The target is ClpS, a bacterial adapter protein that delivers substrates to the ATP-dependent Clp protease. The site bound here spans a helical surface and the loops beside it, and the binder is an antibody Fv.

Target sequence: MATETVIRPEIEQQESTGESREPLFHLILLDDDEHTYQYVVVMLNRIFGYSPEKGFAIACMVDSQGQAIVMTGPKEQVLEKQRAIHSFGADPWMPTSKGSMTAIIEPAG

Starting antibody: VH: QVQLVQSGAEVKKPGSSVKVSCKASGGEFTDYSIHWVRQAPGQGLEWIGRIFPILDITNYNQKFKGRATITADKSTSTAYMELSSLRSEDTAVYYCARLRAKLRSPLEYWGQGTLVTVSS VL: QIQLTQSPSSLSASVGDRVTITCSASSSLSRIYWYQQKPGKAPKAWIYYTSNLQSGVPSRFSGSGSGTDYTLTISSLQPEDFATYYCQQRSSLPLTFGGGTKVEIK

Backbone model:
Amino acid sequence: MATETVIRPEIEQQESTGESREPLFHLILLDDDEHTYQYVVVMLNRIFGYSPEKGFAIACMVDSQGQAIVMTGPKEQVLEKQRAIHSFGADPWMPTSKGSMTAIIEPAG
Amino acid sequence: QVQLVQSGAEVKKPGSSVKVSCKASGGEFTDYSIHWVRQAPGQGLEWIGRIFPILDITNYNQKFKGRATITADKSTSTAYMELSSLRSEDTAVYYCARLRAKLRSPLEYWGQGTLVTVSS
Amino acid sequence: QIQLTQSPSSLSASVGDRVTITCSASSSLSRIYWYQQKPGKAPKAWIYYTSNLQSGVPSRFSGSGSGTDYTLTISSLQPEDFATYYCQQRSSLPLTFGGGTKVEIK
Repeated sequence: MATETVIRPEIEQQESTGESREPLFHLILLDDDEHTYQYVVVMLNRIFGYSPEKGFAIACMVDSQGQAIVMTGPKEQVLEKQRAIHSFGADPWMPTSKGSMTAIIEPAG
Repeated sequence: QVQLVQSGAEVKKPGSSVKVSCKASGGEFTDYSIHWVRQAPGQGLEWIGRIFPILDITNYNQKFKGRATITADKSTSTAYMELSSLRSEDTAVYYCARLRAKLRSPLEYWGQGTLVTVSS
Repeated sequence: QIQLTQSPSSLSASVGDRVTITCSASSSLSRIYWYQQKPGKAPKAWIYYTSNLQSGVPSRFSGSGSGTDYTLTISSLQPEDFATYYCQQRSSLPLTFGGGTKVEIK
């Protein structure tokens, strides 16, 4: 998506801190042996609003790579979503599932 | 019990096409991906591609792109692999295999194999 | 595409021997899968995620490795272990298998 460059003359005396100055973090979903792809799709839809197709692609990536980035953003937003993942619960399609999946946080830069 | 039953052996001429079926029973058909793997006589295993029937998503080995078509019919729980422009090097046993769409699954359930012989 | 090279391509060993099969990848992997195939039969899943035995696989089998180098070991070879063993990667499409290692019992 192309961004429009805006020239701001001296009318605005206060320089706002840009969003690019905040440190960004990756929220990384880890694989395990207790969750179905359907669970990942439903969870990512409910927490992030991702389409079934996007959730499925992420599930495949977690399975093939051992992990996948599910979002990048400011620390507080990433922590909020991490808590949501960790509280989502066991997979109802896996009798052996004992709880939520695990996500970790890493600095993006 | 999960079972994959494949269509019978075929003898084909060069330049023709073959379509192998793989009927799945047991479990929910859309909970799995169906993979196609072939094995030429005395040779190793070669992945052709896969389908995820729930969203009709396919992936192909580039070697077979343009010749292989993988489809699934959810109403009959059957996957198909069609290979066109057959050559003698396509003589192989063709397997379907089911991978549960869960993390860390191997290709756990395999069909019995379908021998396709390409000869003039 | 990631190439998997198995070594040896074949071996003969006596009952009770320790057998080691290697699988080397052209790129670093995080895990590998192993299959056992007996003549005239479809492959069977044998070891998943590098070191986890499939249900029903005898404890004399083990898997290990990381990066580009993986192994399957049979600690005390039995007559029923005569088969061909294949490694597989799923880190990159296309999915690829090693060329196989045929194990024969003497």

Heavy-chain residues carry the prefix H:, light-chain residues carry L:, and ClpS residues have no prefix. Numbering runs sequentially along each chain. All structures, and all verdicts on whether binding rises, falls or holds, are computed rather than measured.

At the start, CDR-H2 rests against Tyr37, Pro52, Phe56 and Cys60 on the helices. CDR-H3 runs along the loop from Asp31 to Thr36 and also reaches Asp63 and Trp93, while the light chain meets Asp31, Asp63 and Gln65. Each round modifies the best design so far, called the current lead.

## Round 1: H:Ile54 and H:Leu55

With tryptophan in place of H:Ile54 and isoleucine in place of H:Leu55, the variant is predicted to bind tighter than the start. Both residues sit in CDR-H2. H:Ile54 touches only Phe56, whereas tryptophan also reaches Tyr37, Gln38 and Val41. Position H:55 keeps its contacts with Pro52 and Phe56. The broad indole ring probably helps by covering more of the helices, although this round cannot separate the two replacements. Both are carried forward.

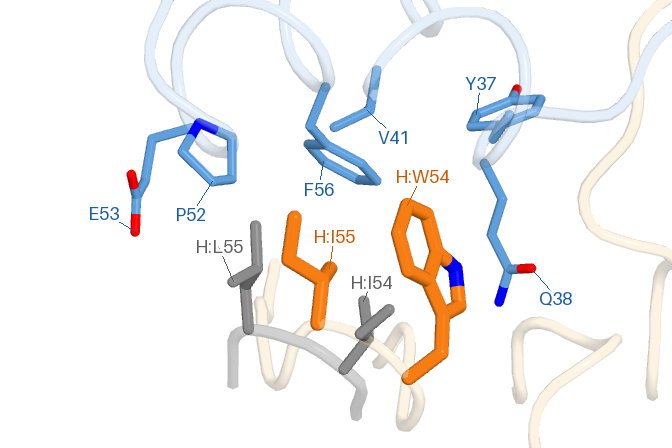
Tryptophan in place of H:Ile54 and isoleucine in place of H:Leu55 near Tyr37, Gln38, Val41, Pro52 and Phe56, with old side chains gray, new ones orange and target residues blue. The close-ups each come from a single predicted structure, whose polar contacts are dashed; the text follows the consensus of the predictions, so the two can differ.

## Round 2: H:Leu103

Applied to the current lead, arginine in place of H:Leu103 is predicted to strongly disfavor binding. This CDR-H3 leucine nestles among Asp31, Asp32, Tyr37, Val62 and Asp63. Arginine forms salt bridges with Asp31 and Asp32 but gives up the packing against Val62 and Asp63, and the backbone hydrogen bonds from H:Ala101 to Tyr37 and H:Arg104 to Asp63 disappear. Complementary charge apparently cannot make up for a poorly seated loop.

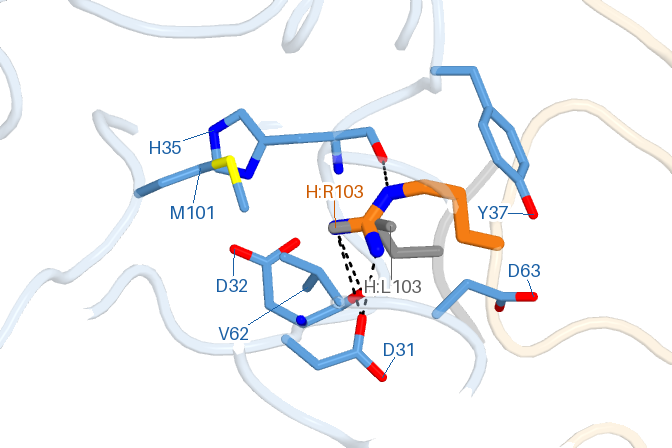
Arginine in place of H:Leu103, with Asp31, Asp32, His35, Tyr37, Val62 and Asp63.

## Round 3: H:Leu103

As a result of asparagine in place of H:Leu103, much predicted affinity is lost. The backbone still hydrogen-bonds to His35, but leucine's packing vanishes, along with the same two neighboring backbone bonds and the salt bridge from L:Arg31 to Asp31. Asparagine is close to leucine in size, which suggests that nonpolar character matters here.

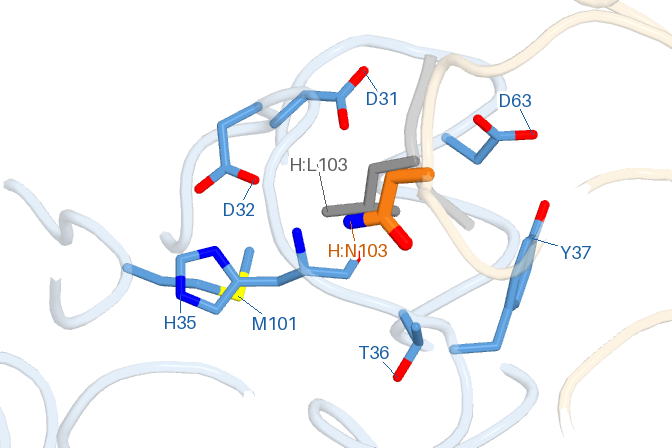
Asparagine in place of H:Leu103, with Asp31, Asp32, His35, Tyr37 and Asp63.

## Round 4: H:Leu99

Here arginine in place of H:Leu99 is examined, and it enhances modelled binding. The leucine, in CDR-H3, has no lasting contact with ClpS, while arginine reaches Asp63 to form a salt bridge. L:Arg90 also pairs with Asp63 and L:Tyr48 hydrogen-bonds to Asp33, though H:Leu103 loses touch with Tyr37. The likely benefit is a new charge pair from a previously idle position. This variant becomes the current lead.

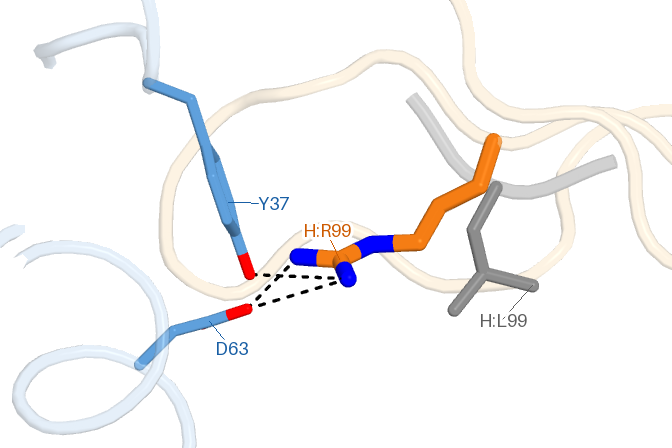
Arginine in place of H:Leu99, with Tyr37 and Asp63.

## Round 5: H:Leu103 and L:Arg90

With glutamine in place of H:Leu103 and serine in place of L:Arg90, the variant is predicted to bind far more weakly than the current lead. Glutamine stays against Asp31 and Asp63 but loses Val62 and the backbone bond to His35. Serine, in CDR-L3, drops the salt bridge to Asp63 and only grazes Ser64. Either replacement could contribute, but the result fits the earlier losses with polar residues at H:103.

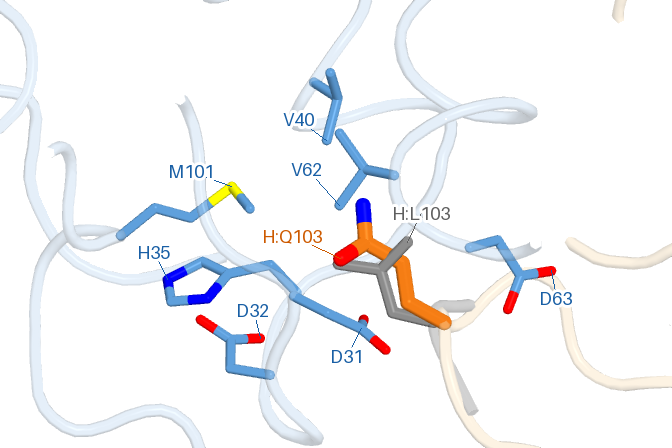
Glutamine in place of H:Leu103, with Asp31, His35, Val62 and Asp63.

## Round 6: H:Arg104

Applied to the current lead, asparagine in place of H:Arg104 is expected to disfavor binding. This CDR-H3 arginine lies along Asp31, Asp32 and Asp33, forming a salt bridge with the first and a hydrogen bond to the backbone of the second. Asparagine retains only the bond from its own backbone to Asp63. A short, neutral side chain seems ill suited to this acidic loop.

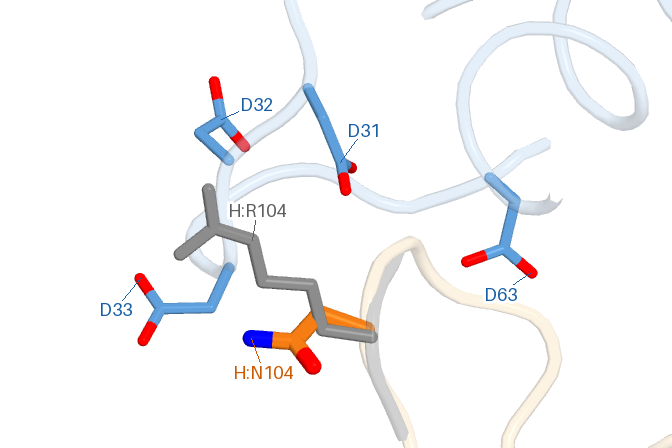
Asparagine in place of H:Arg104, with Asp31, Asp32, Asp33 and Asp63.

## Round 7: H:Arg100 and L:Arg31

As a result of glutamine in place of H:Arg100 and lysine in place of L:Arg31, computed affinity falls. In CDR-H3, glutamine loses the hydrogen bond to the Trp93 backbone and merely brushes Met94. In CDR-L1, lysine bonds to the backbones of Asp63 and Ser64 but lacks the salt bridge to Asp31. The bridge from H:Lys102 to Asp33 also breaks. This round alone cannot assign the loss to either replacement.

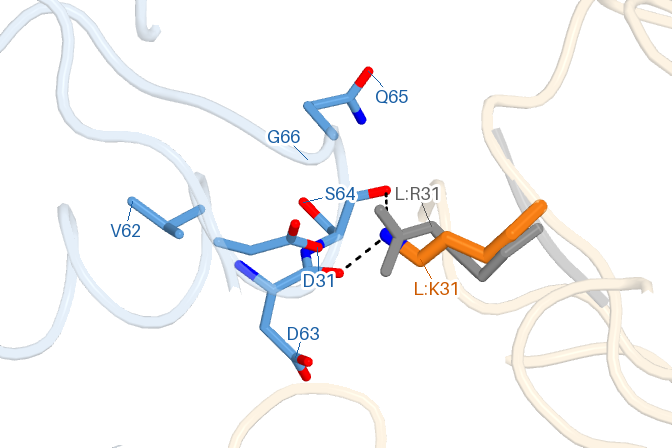
Lysine in place of L:Arg31, with Asp31, Asp63 and Ser64.

## Round 8: L:Arg90

Here glutamine in place of L:Arg90 is examined, and predicted binding is essentially unaffected. The salt bridge to Asp63 goes, as does the hydrogen bond from L:Tyr49 to Asp31. Asp63 still has H:Arg99 as a partner, which may make this second bridge dispensable. The current lead keeps its arginine.

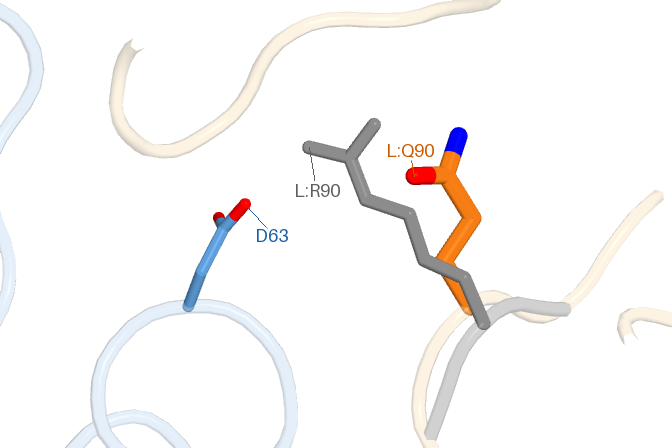
Glutamine in place of L:Arg90, with Asp63.

## Round 9: H:Arg104

With histidine in place of H:Arg104, the variant is predicted to bind more weakly than the current lead. Histidine preserves the packing along Asp31, Asp32 and Asp33, but offers Asp31 a hydrogen bond instead of a salt bridge, and the backbone bond to Asp63 is lost. Since histidine is mostly uncharged at neutral pH, the loop appears to need positive charge as well as coverage.

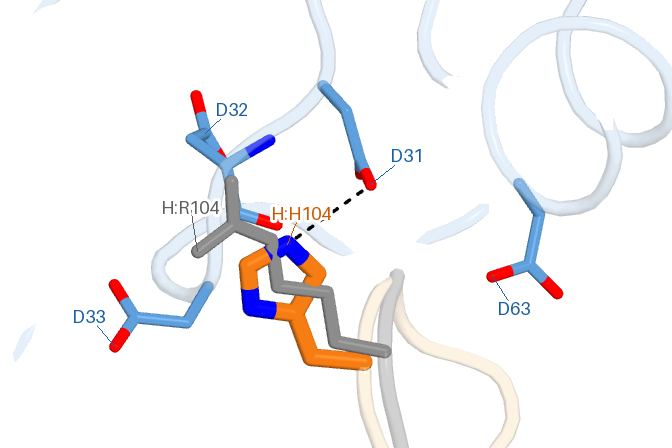
Histidine in place of H:Arg104, with Asp31, Asp32, Asp33 and Asp63.

## Round 10: H:Trp54

Applied to the current lead, asparagine in place of H:Trp54 disfavors modelled binding. In this lead the tryptophan leans on Tyr37 and Phe56, whereas asparagine makes no persistent contact. This supports the idea that a large hydrophobic side chain at H:54 is useful for reaching the helices.

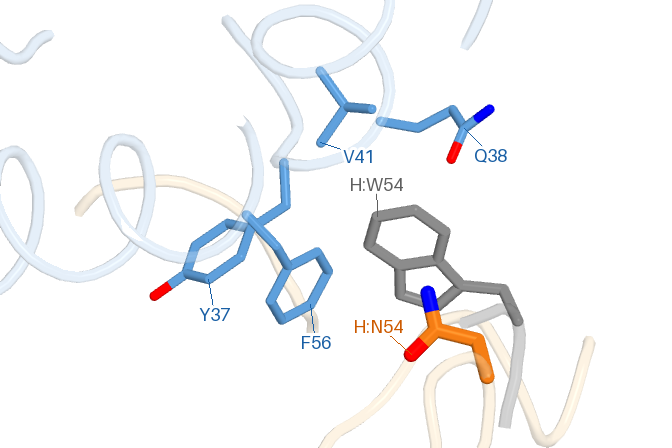
Asparagine in place of H:Trp54, with Tyr37, Gln38, Val41 and Phe56.

## Round 11: H:Ile55

With glutamate in place of H:Ile55, predicted affinity is neither appreciably gained nor lost. Glutamate keeps the contact with Phe56 but lets go of Pro52, and H:Trp54 slips off Phe56. Tolerance of a charge suggests that H:55 is partly exposed to solvent. Isoleucine stays in the current lead.

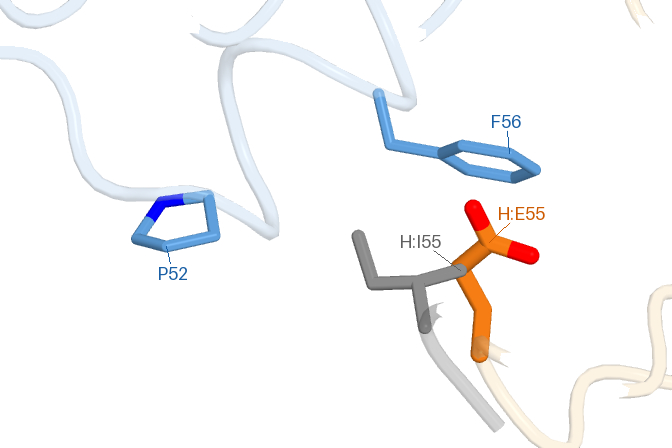
Glutamate in place of H:Ile55, with Pro52 and Phe56.

## Round 12: L:Tyr48

Here glycine in place of L:Tyr48 is examined, and computed binding stays about the same. Removing this framework side chain eliminates its hydrogen bond to Asp33, and neighboring L:Tyr49 loses its bond to Asp31. Such bonds may be worth little because water can satisfy the same groups. The replacement is not carried forward.

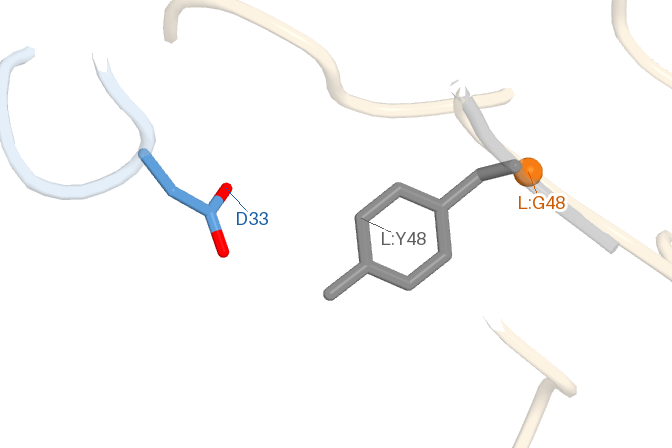
Glycine in place of L:Tyr48, with Asp33.

## Round 13: H:Ser33

With leucine in place of H:Ser33, the variant is predicted to bind tighter than the current lead. The serine, in CDR-H1, makes no stable contact, but leucine reaches Phe56. H:Trp54 trades Phe56 for Val42, while H:Asp31 and H:Phe52 both engage Gln38. Some CDR-H3 packing against Thr36 and Asp31 is lost, but fuller coverage of the helices plausibly outweighs it. The leucine joins the current lead.

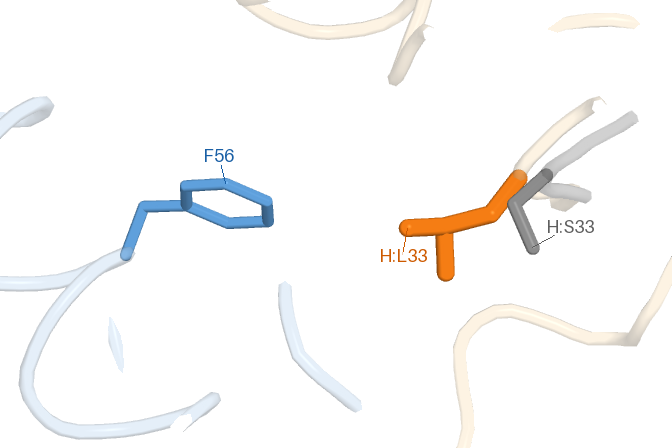
Leucine in place of H:Ser33, with Phe56.

## Round 14: H:Arg104

Applied to the current lead, glycine in place of H:Arg104 is predicted to disfavor binding. Of this position's contacts, only the backbone bond to Asp63 survives. Nearby, H:Lys102 loses its salt bridge to Asp33 and H:Leu103 leaves Val62. Like asparagine and histidine, glycine cannot form a charge pair with Asp31, a likely common cause of these losses.

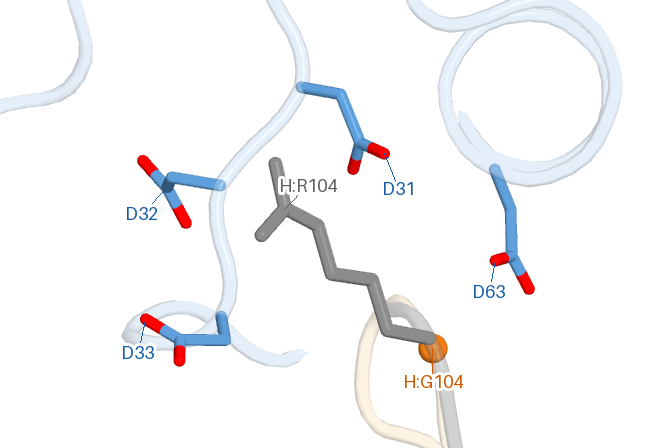
Glycine in place of H:Arg104, with Asp31, Asp32, Asp33 and Asp63.

## Round 15: H:Arg50

With methionine in place of H:Arg50, expected affinity hardly moves. This CDR-H2 arginine only skims Phe56 and Cys60, and methionine only skims Phe56. H:Leu33 loses its contact with Phe56, and the contacts do not explain why that carries no evident cost. The current lead is unchanged.

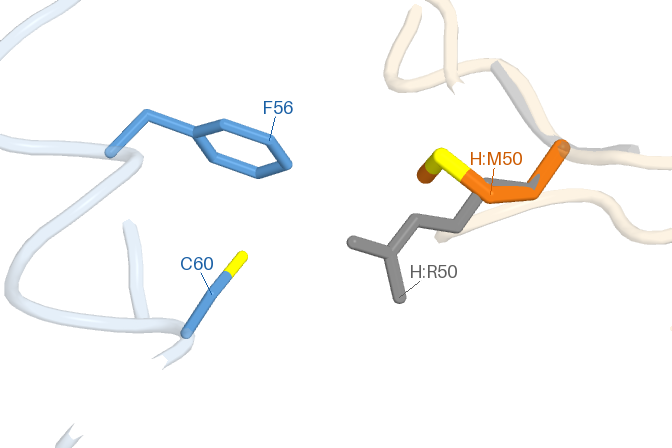
Methionine in place of H:Arg50, with Phe56 and Cys60.

## Round 16: L:Arg31

Here threonine in place of L:Arg31 is examined, and it leaves predicted binding much as it was. In the current lead, the arginine forms salt bridges with Asp31 and Asp63 and bonds to the Asp63 backbone, while threonine holds no regular contact. Both aspartates keep heavy-chain partners, H:Arg104 and H:Arg99, which may explain the tolerance. Threonine is not adopted.

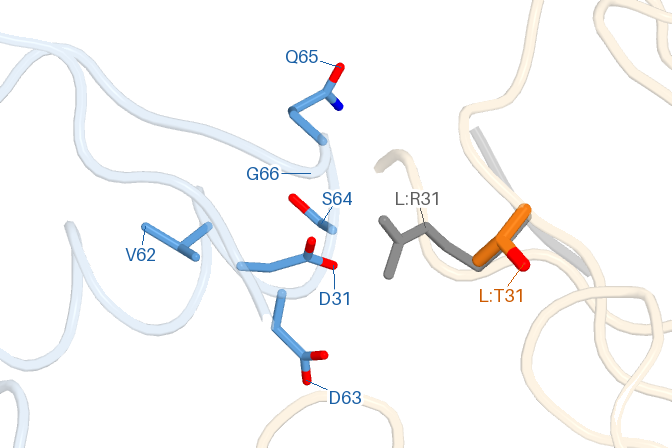
Threonine in place of L:Arg31, with Asp31, Asp63 and Ser64.

## Round 17: L:Arg31

With lysine in place of L:Arg31, the variant and the current lead are predicted to bind about equally. Lysine gives up both salt bridges and hydrogen-bonds to the backbones of Asp63 and Ser64. Its neutrality here points to the replacement of H:Arg100 as the likelier cause of the loss in round 7, although the lead has since changed at H:33. The current lead retains arginine.

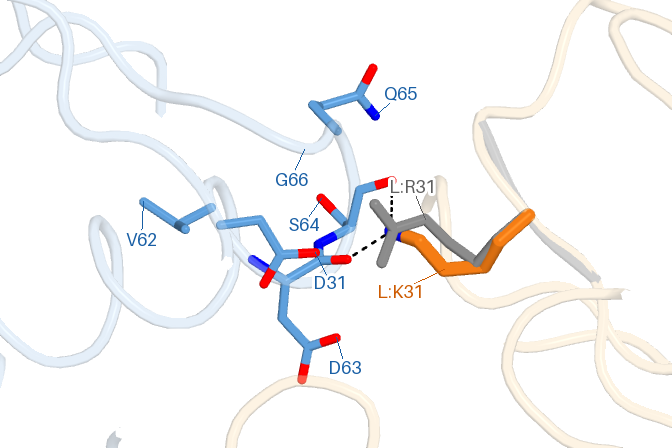
Lysine in place of L:Arg31, with Asp31, Asp63, Ser64 and Gln65.

## The resulting design

The best design overall is the variant from round 13, which differs from the start by H:Leu33, H:Trp54, H:Ile55 and H:Arg99. It is predicted to bind far better than the starting antibody, and its interface is modelled with confidence.

Final antibody: VH: QVQLVQSGAEVKKPGSSVKVSCKASGGEFTDYLIHWVRQAPGQGLEWIGRIFPWIDITNYNQKFKGRATITADKSTSTAYMELSSLRSEDTAVYYCARRRAKLRSPLEYWGQGTLVTVSS VL: QIQLTQSPSSLSASVGDRVTITCSASSSLSRIYWYQQKPGKAPKAWIYYTSNLQSGVPSRFSGSGSGTDYTLTISSLQPEDFATYYCQQRSSLPLTFGGGTKVEIK

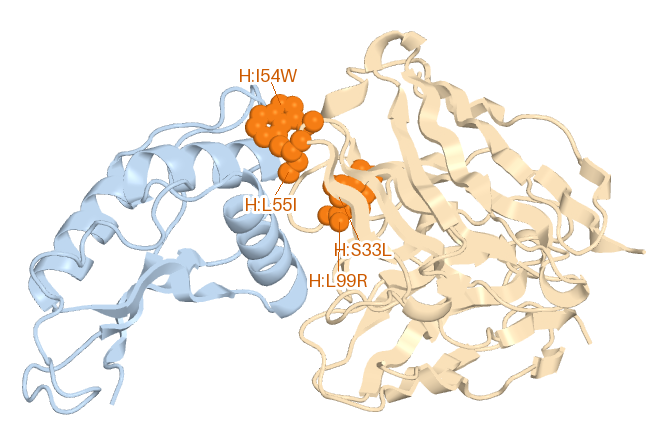
The whole final complex, with ClpS pale blue, the antibody pale orange and the side chains that differ from the start as orange spheres.

## What ClpS asks of a binder

On the helices, the predictions favor hydrophobic bulk: a large aromatic at H:54 and a leucine at H:33, working with H:Phe52 to cover the surface from Tyr37 and Val42 across to Phe56. In CDR-H3 they favor long, positive side chains, with H:Arg104 along Asp31 to Asp33, H:Arg99 at Asp63 and, less certainly, H:Arg100 at the Trp93 backbone. Amid these charges, H:103 is best left as a nonpolar leucine against Val62.

The changes to avoid are polar or charged residues at H:103, present in all the largest predicted losses, along with neutral residues at H:104 and a small polar residue at H:54. By contrast, H:50, H:55, L:31, L:48 and L:90 tolerate the single replacements tried, even where salt bridges or hydrogen bonds disappear. Positive charge is thus favored at particular positions, and a new salt bridge is unlikely to repay the loss of a well-fitted hydrophobic side chain.